A phenylalanine, with a tryptophan two places along the same strand, gives an aromatic face to this site on the target, a DUF7352 domain-containing protein from Emilbogenvirinae.

Target sequence: MTDNHTIWKFTILVEDEVEIAIRHGKFVRWLPHGDAVLRHQQIDGLQIDEHVIELWAVVEPHPGVVERRTVHVRGTGHPLGHVGEHIATLRDGIFVWHVFDQVPPTPRRLGSSKPDPRDVNPLASR

Starting minibinder, 69 residues: MTREEKIAKLKKILQEDYPDYKDRYFVVKLDGNRVHLRTARTKELFERYVKEYGEDALVLKSEEVFEPQ

A model of the two together, with the target as the first chain:
Amino acid sequence: MTDNHTIWKFTILVEDEVEIAIRHGKFVRWLPHGDAVLRHQQIDGLQIDEHVIELWAVVEPHPGVVERRTVHVRGTGHPLGHVGEHIATLRDGIFVWHVFDQVPPTPRRLGSSKPDPRDVNPLASR
Amino acid sequence: MTREEKIAKLKKILQEDYPDYKDRYFVVKLDGNRVHLRTARTKELFERYVKEYGEDALVLKSEEVFEPQ
């Protein structure tokens, strides 16, 4: 199984909670690194400047599989709440963002229905 | 381009390129043909972005962008 591992990049807007769809792959783990970047896009005569976070994960490519991971982003001094395991701390201009992986509950055995694989996340990228 | 034309274009862009961004505040600063875009789910984050952009801040809720018409 480890022979099929690789690293994919995921780009998300800076938000307090983001669900990332991992298409055609099974999630293994986040790398303990990320970047806050300003993404410049030209769309329909406008320049759209987006504040995004780039994260990298080890995945196992698997055609047809869709998994979802939730990450939480908190600014310094914001209420933390239940955010999971720390991935990275990033500087975004005057803001400092702390990014966490909401680890799913440990599954019991059998019988759990999976959520809907039809959801599309346009921010997932390779 | 007028402010109103930029807002209409921006709404189309949000509908087409950001279709999964329901239940959000889109906080925008218009600066010529440049658009600074931030998004937030919570009021705490939204308010920080509004303060960052000041009186130039434009706020669109997801309902305003994705509701029919």
């Amino acid at each position: 199984m480890t022979d099929n591992h690789t690293i994919w990049k995921f780009t998300i807007l800076v938000e307090d909670e983001v669900e990332i769809a991992i298409r055609h792959g099974k999630f293994v783990r986040w790398l303990p690194h990320g970047d806050a970047v300003l993404r410049h896009q030209q769309i329909d005569g406008l320049q759209i400047d987006e504040h995004v976070i780039e994260l990298w994960a080890v995945v196992e490519p698997h055609p047809g599989v869709v998994e979802r991971r939730t990450v939480h982003v908190r600014g310094t001094g914001h209420p933390l709440g239940h955010v999971g395991e720390h991935i990275a701390t990033l500087r975004d201009g005057i803001f400092v963002w702390h990014v966490f992986d909401q680890v799913p509950p440990t599954p019991r055995r059998l019988g759990s229905s999976k959520p809907d694989p039809r959801d599309v996340n346009p921010l997932a990228s390779r | 381009m007028t402010r109103e034309e930029k807002i209409a274009k921006l709404k189309k862009i949000l509908q087409e390129d950001y279709p999964d961004y329901k239940d959000r505040y889109f906080v925008v600063k218009l600066d010529g043909n440049r658009v600074h875009l931030r998004t937030a789910r919570t009021k705490e984050l939204f308010e920080r972005y509004v303060k960052e952009y000041g009186e130039d801040a434009l706020v669109l809720k997801s309902e305003e962008v994705f509701e029919p018409q």

All structures and outcomes here are computed, so experiments might show something different.

The binder's second strand pairs with the backbone of target Gln47 and Asp49. Its first helix lies against target Ile43 and Leu46, and its second against the aromatic pair, Phe95 and Trp97. Each variant makes replacements in the current lead, which at first is the starting binder.

Q: What does Asn33Ser do in the loop before the second strand?

A: It comes out behind in the prediction. Serine keeps asparagine's backbone hydrogen bond to target Gln47, and binder Arg34 adds a bond to the same residue. The contacts do not explain the setback.

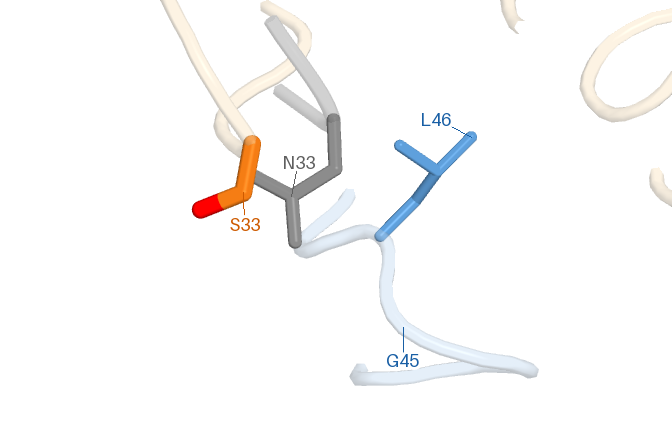
Asn33Ser is shown with the old side chain gray, the new one orange, and target Gly45 and Leu46 blue. Only one of the repeated predictions is pictured each time, with dashes for its possible hydrogen bonds; the text goes by what most predictions agree on, which may be fewer bonds.

Q: How does Leu10Val fare in the first helix?

A: Predicted affinity is lower. Leucine grazes target Leu46, whereas valine grazes Ile48, and the binder shifts. Some contacts form, but binder Leu37 leaves target Ile48, and binder Asp17 nears the like charge of target Glu50. The shorter, branched valine may change how the helix is seated.

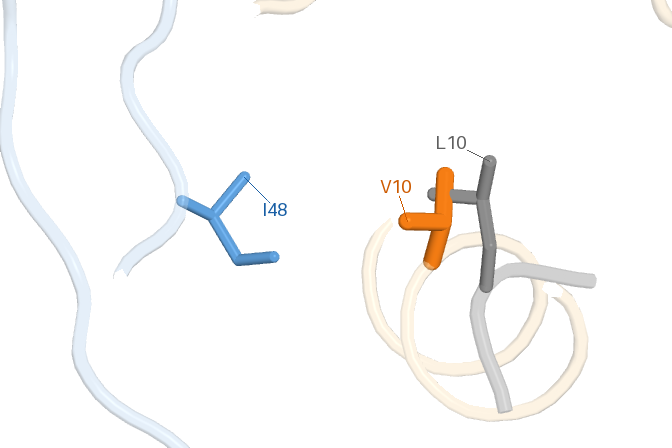
Leu10Val appears beside target Ile48.

Q: What follows from combining Lys9Pro in the first helix, Leu37Glu in the second strand, Arg41Gln in the next loop and Leu45Thr in the second helix?

A: The set is predicted to impair binding. The pose moves, and proline loses lysine's salt bridge to target Asp44. Glu37 adds a backbone bond to target His51, but gives up Ile48 and sits near the negative Glu50. Gln41 loses bonds to target Asp16 and Glu17, while Thr45 trades packing on target Glu15, Asp16 and Trp97 for a bond to Asp16. Any of these could contribute.

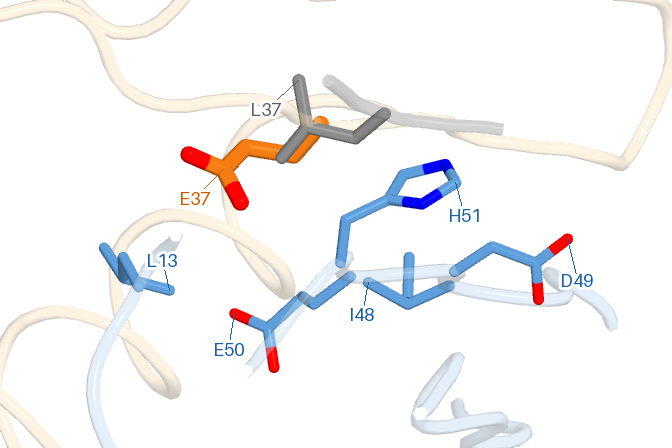
Leu37Glu is drawn with target Leu13, Ile48, Asp49, Glu50 and His51.

Q: And Leu37Gln alone?

A: It is expected to hurt. The backbone bond to target Asp49 survives, but leucine's contact with Ile48 does not. Strand pairing alone seems insufficient here, with a nonpolar side chain better suited to covering the isoleucine.

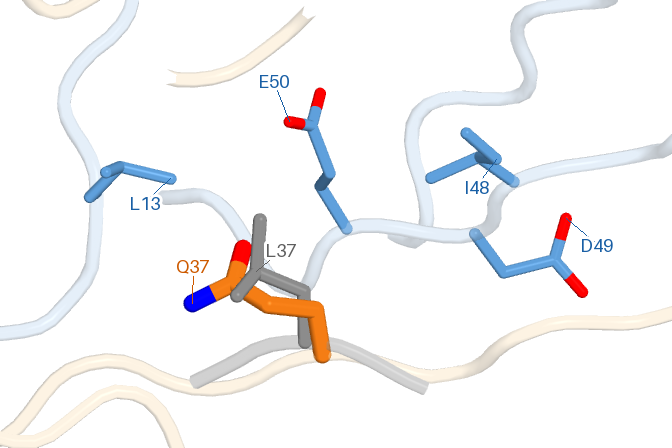
Leu37Gln is shown among target Leu13, Ile48, Asp49 and Glu50.

Q: What about the strand neighbours Leu37Asp and Arg38Asn?

A: This variant falls far behind in the prediction. In the current lead, Leu37 covers target Ile48, while Arg38 lies against target His51 and Phe95 and forms a salt bridge with Asp92. The variant cannot be placed reliably on the target, so its contacts are unknown.

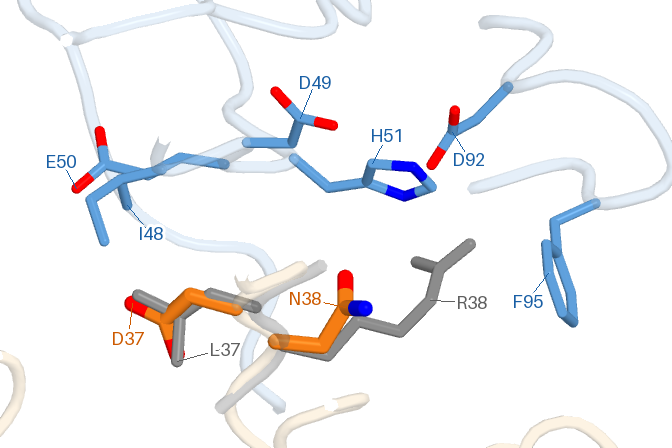
Leu37Asp and Arg38Asn appear with target Ile48, His51, Asp92 and Phe95.

Q: What happens with Thr39Leu in the second strand and Thr42Ser in the following loop?

A: Predicted affinity is much higher, and this becomes the current lead. Position 39 exchanges a hydrogen bond to target Glu15 for packing against Leu13. Ser42 keeps threonine's hydrogen bonds to target Asp16, though not its packing. Elsewhere two hydrogen bonds go, and binder Glu44 meets target Pro79. Burying leucine against leucine is a plausible source of the gain, but neither replacement is tested alone.

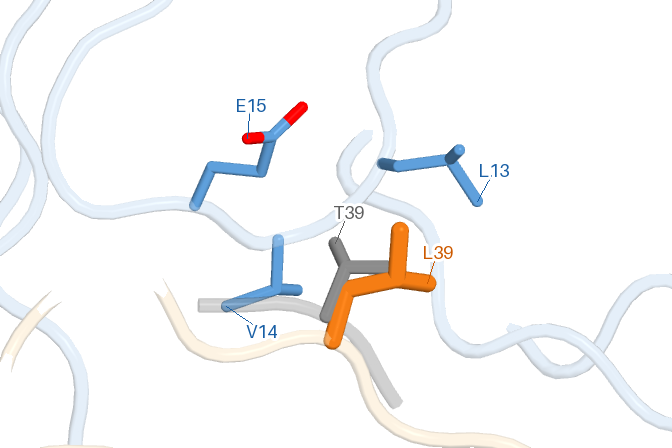
Thr39Leu is drawn beside target Leu13, Val14 and Glu15.

Q: How do Lys9His in the first helix and Arg38Glu in the second strand compare?

A: They are predicted to destabilize the complex greatly. His9 preserves lysine's contacts with target Asp44 and Leu46. Glu38 holds on to target His51 but loses Phe95 and the Asp92 salt bridge. Reversing the charge near an aspartate looks the likelier cause, although histidine may contribute.

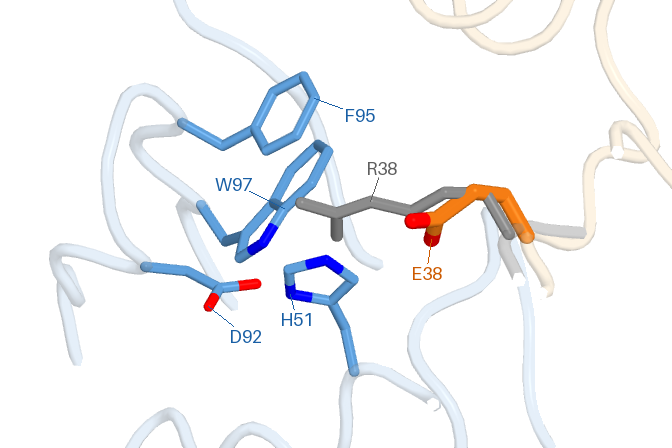
Arg38Glu is shown with target His51, Asp92, Phe95 and Trp97.

Q: What if Arg38Gln accompanies Tyr21Glu, in the loop after the first helix?

A: The pair is expected to hurt. Glu21 abandons the tyrosine's contacts with target Leu13 and Glu15. Gln38 still bonds to target His51, but it has no charge to pair with Asp92 and no longer rests on Phe95. The cost could arise at either position.

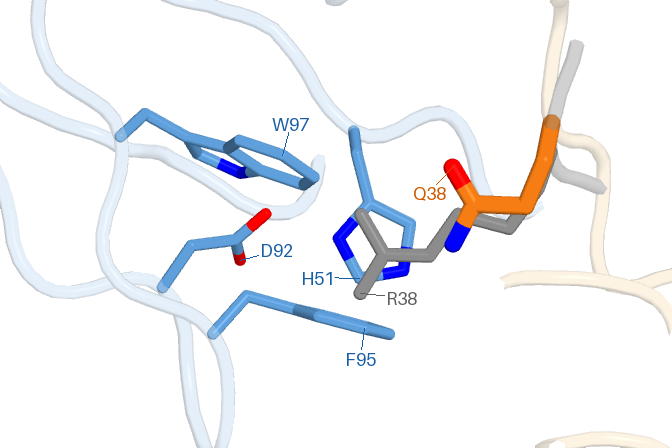
Arg38Gln appears among target His51, Asp92, Phe95 and Trp97.

Q: And Arg38Glu with Tyr18Gln, also in that loop?

A: Predicted affinity is far lower. In the current lead, Tyr18 lies against target Glu50 and hydrogen-bonds to it, while Arg38 pairs with target Asp92. No dependable arrangement emerges for the variant, so losing both anchors is only a possible explanation.

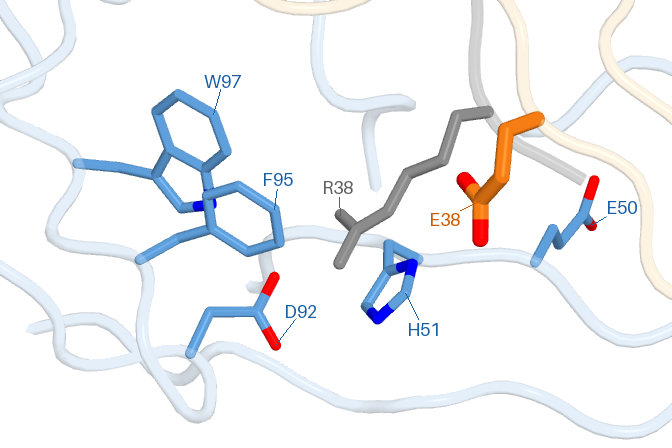
Arg38Glu is drawn with target Glu50, His51, Asp92, Phe95 and Trp97.

Q: Where does Asp17Tyr in the first helix, together with Arg38Asn, leave the design?

A: It comes out about level in the prediction, and the current lead stays. Tyr17 touches target Ile43, as aspartate does. Asn38 loses target Asp92 and Phe95 and only brushes His51. Tyrosine may compensate by suiting the isoleucine better, though the contacts do not establish that. Arginine can evidently be spared in at least one setting.

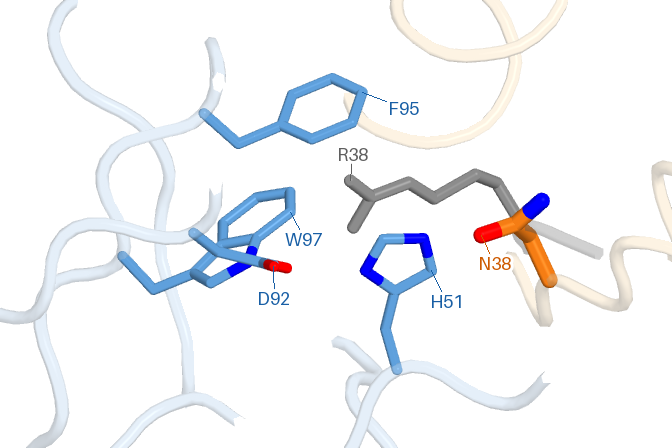
Arg38Asn is shown near target His51, Asp92, Phe95 and Trp97.

Q: What do Glu52Lys and Tyr53Ser do in the second helix?

A: They are predicted to impair binding severely. Lys52 keeps target Phe95 but loses Ile94, and position 53 swaps a glancing contact with target His51 for one with Phe95. Binder Glu44 also leaves target His78 and Pro79. The charge reversal or the missing ring may therefore disturb how the whole helix sits.

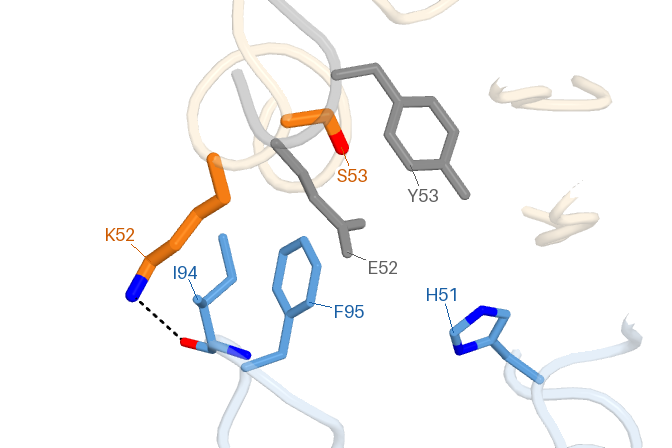
Glu52Lys and Tyr53Ser appear with target His51, Ile94 and Phe95.

Q: How does Leu45Phe, earlier in that helix, fare?

A: It is predicted to improve binding and joins the current lead. Leucine contacts target Glu15, Asp16 and Trp97. Phenylalanine keeps the last two and reaches target Val73 and His78. The broader ring probably fills this partly aromatic patch more completely, outweighing losses that include a backbone bond between binder Ser42 and target Asp16.

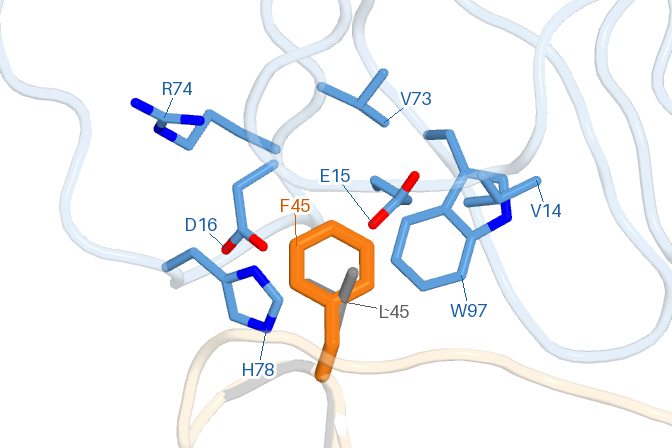
Leu45Phe is drawn among target Glu15, Asp16, Val73, His78 and Trp97.

Q: What comes of Asp17Met in the first helix, Arg24Tyr in the next loop, Val28Ala in the first strand and Tyr49Phe in the second helix?

A: The variant comes out ahead in the prediction, and all four are carried forward. Where Asp17 only skims target Ile43 in the preceding lead, methionine lies across Ile43, Ile48 and Glu50. Tyr24 replaces a salt bridge to target Glu15 with a hydrogen bond and packing. Phe49 retains target Phe95 and Trp97, and position 28 has no lasting target contact in either form. A flexible nonpolar chain should suit two isoleucines and a glutamate better than an acid does, but the credit cannot be assigned.

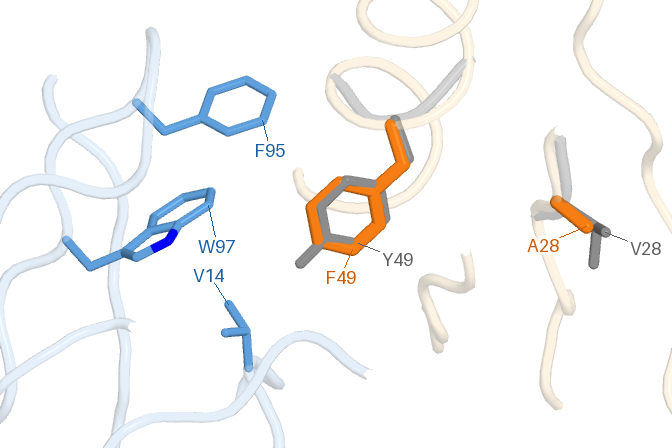
Tyr49Phe and Val28Ala are shown with target Val14, Phe95 and Trp97.

Q: What is the effect of Ile13Glu in the first helix?

A: It is predicted to destabilize the complex. Isoleucine nestles among target Ile43, Leu46 and Ile48, whereas glutamate keeps only Ile43 and approaches Asp44. Lost hydrophobic burial and repulsion between acids probably both count.

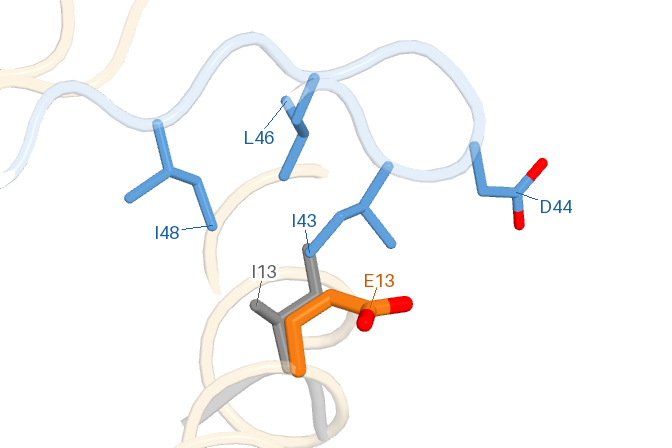
Ile13Glu appears beside target Ile43, Asp44, Leu46 and Ile48.

Q: What about Arg38Met in the second strand with Glu44Ser in the second helix?

A: Predicted affinity is much lower. Met38 touches target His51 but loses the hydrogen bond to it, along with Phe95 and Asp92. Ser44 hardly reaches target His78 and Pro79, against which glutamate rests, and binder Arg48 loses its bond to that histidine. Weakening two patches at once may explain the size of the drop.

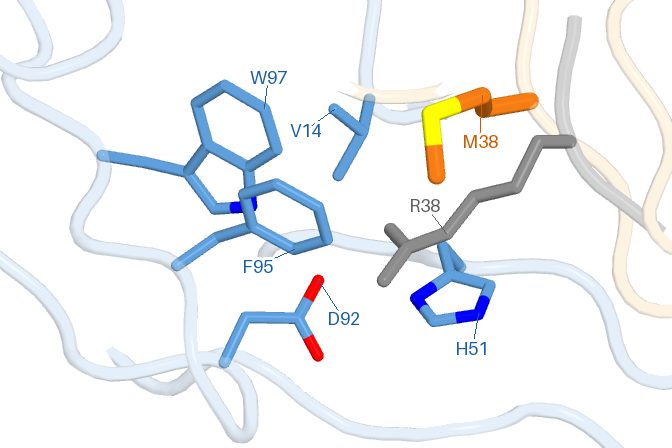
Arg38Met is drawn with target Val14, His51, Asp92, Phe95 and Trp97.

Q: How does Glu52Asp in the second helix compare?

A: Predicted binding is essentially unchanged, and the current lead keeps glutamate. Both acids lie against target Phe95, so the extra methylene seems to matter little.

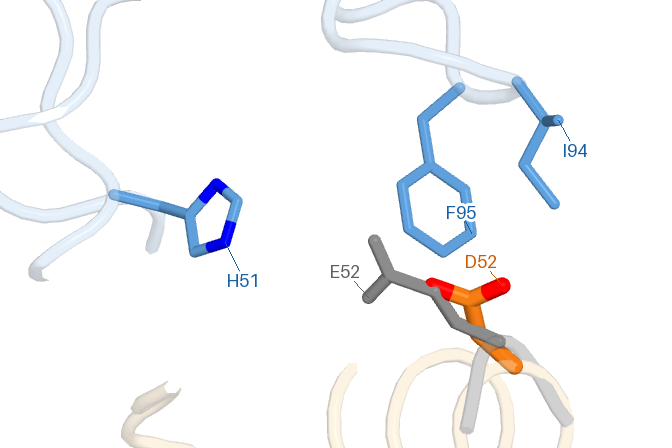
Glu52Asp is shown near target His51, Ile94 and Phe95.

Q: What happens when His36Gln and Arg38Phe in the second strand join Arg48Pro and Tyr53Lys in the second helix?

A: The combination is expected to hurt badly. Gln36 trades a faint contact with target Asp49 for a bond to His51. Phe38 meets target Val14, His51 and Trp97 but loses Asp92 and Phe95. Pro48 forfeits all of arginine's contacts, with target Gly75, Thr76, His78, Phe95 and Trp97, and Lys53 loses a light touch on target His51. Proline may also distort the helix, though its share is not isolated.

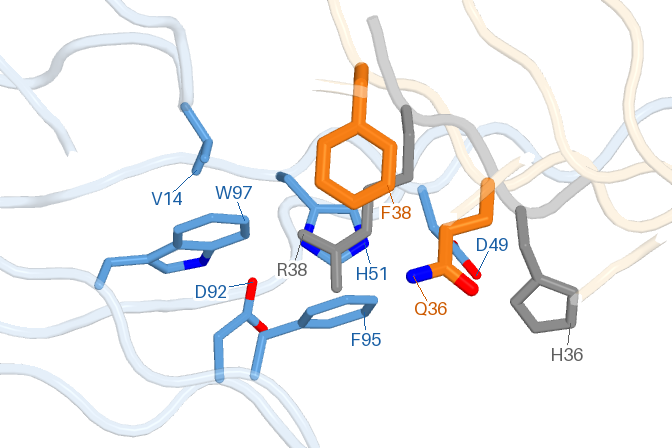
Arg38Phe and His36Gln appear with target Val14, Asp49, His51, Asp92, Phe95 and Trp97.

The best design carries Asp17Met, Arg24Tyr, Val28Ala, Thr39Leu, Thr42Ser, Leu45Phe and Tyr49Phe. It comes out far ahead of the start in the prediction, with a confidently modelled interface.

Final sequence: MTREEKIAKLKKILQEMYPDYKDYYFVAKLDGNRVHLRLARSKEFFERFVKEYGEDALVLKSEEVFEPQ

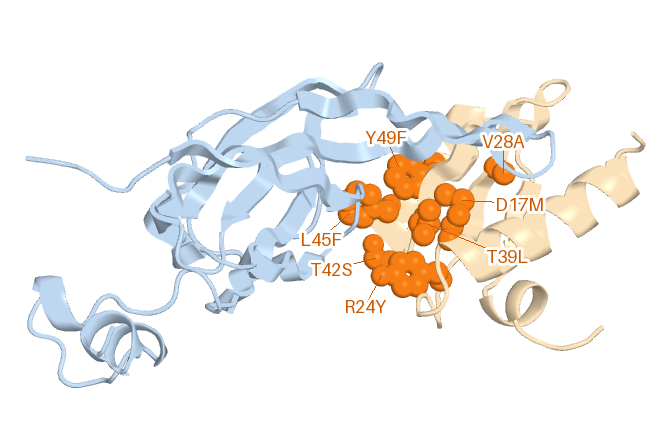
The final complex is shown with the target pale blue, the binder pale orange, and side chains that differ from the start as orange spheres.

Against this target, the predictions favor a binder whose backbone at positions 33, 35 and 37 pairs with target Gln47 and Asp49, while nonpolar Ile13, Met17, Val35 and Leu37 cover the target's Ile43, Leu46 and Ile48. They favor phenylalanine over leucine at binder position 45, beside target Val73, His78 and Trp97. Binder Glu44, Arg48, Phe49 and either acid at 52 complete the cover from target His78 to Phe95. Binder Leu39 and Ser42 are favored as a pair, although Leu39 has no steady target contact in the final model. Tyrosines at binder positions 18, 21 and 24 line the target's Glu50, Leu13 and Glu15.

Arginine is the safest choice at binder position 38, facing target His51, Asp92 and Phe95, though it is never replaced alone and one variant without it holds level. The predictions argue against polar side chains at 37, an acid at 13, valine at 10 and serine at 33. On the weaker evidence of combined replacements, they also discourage an acid at 38, prolines in the helices, and lysine at 52 together with serine at 53.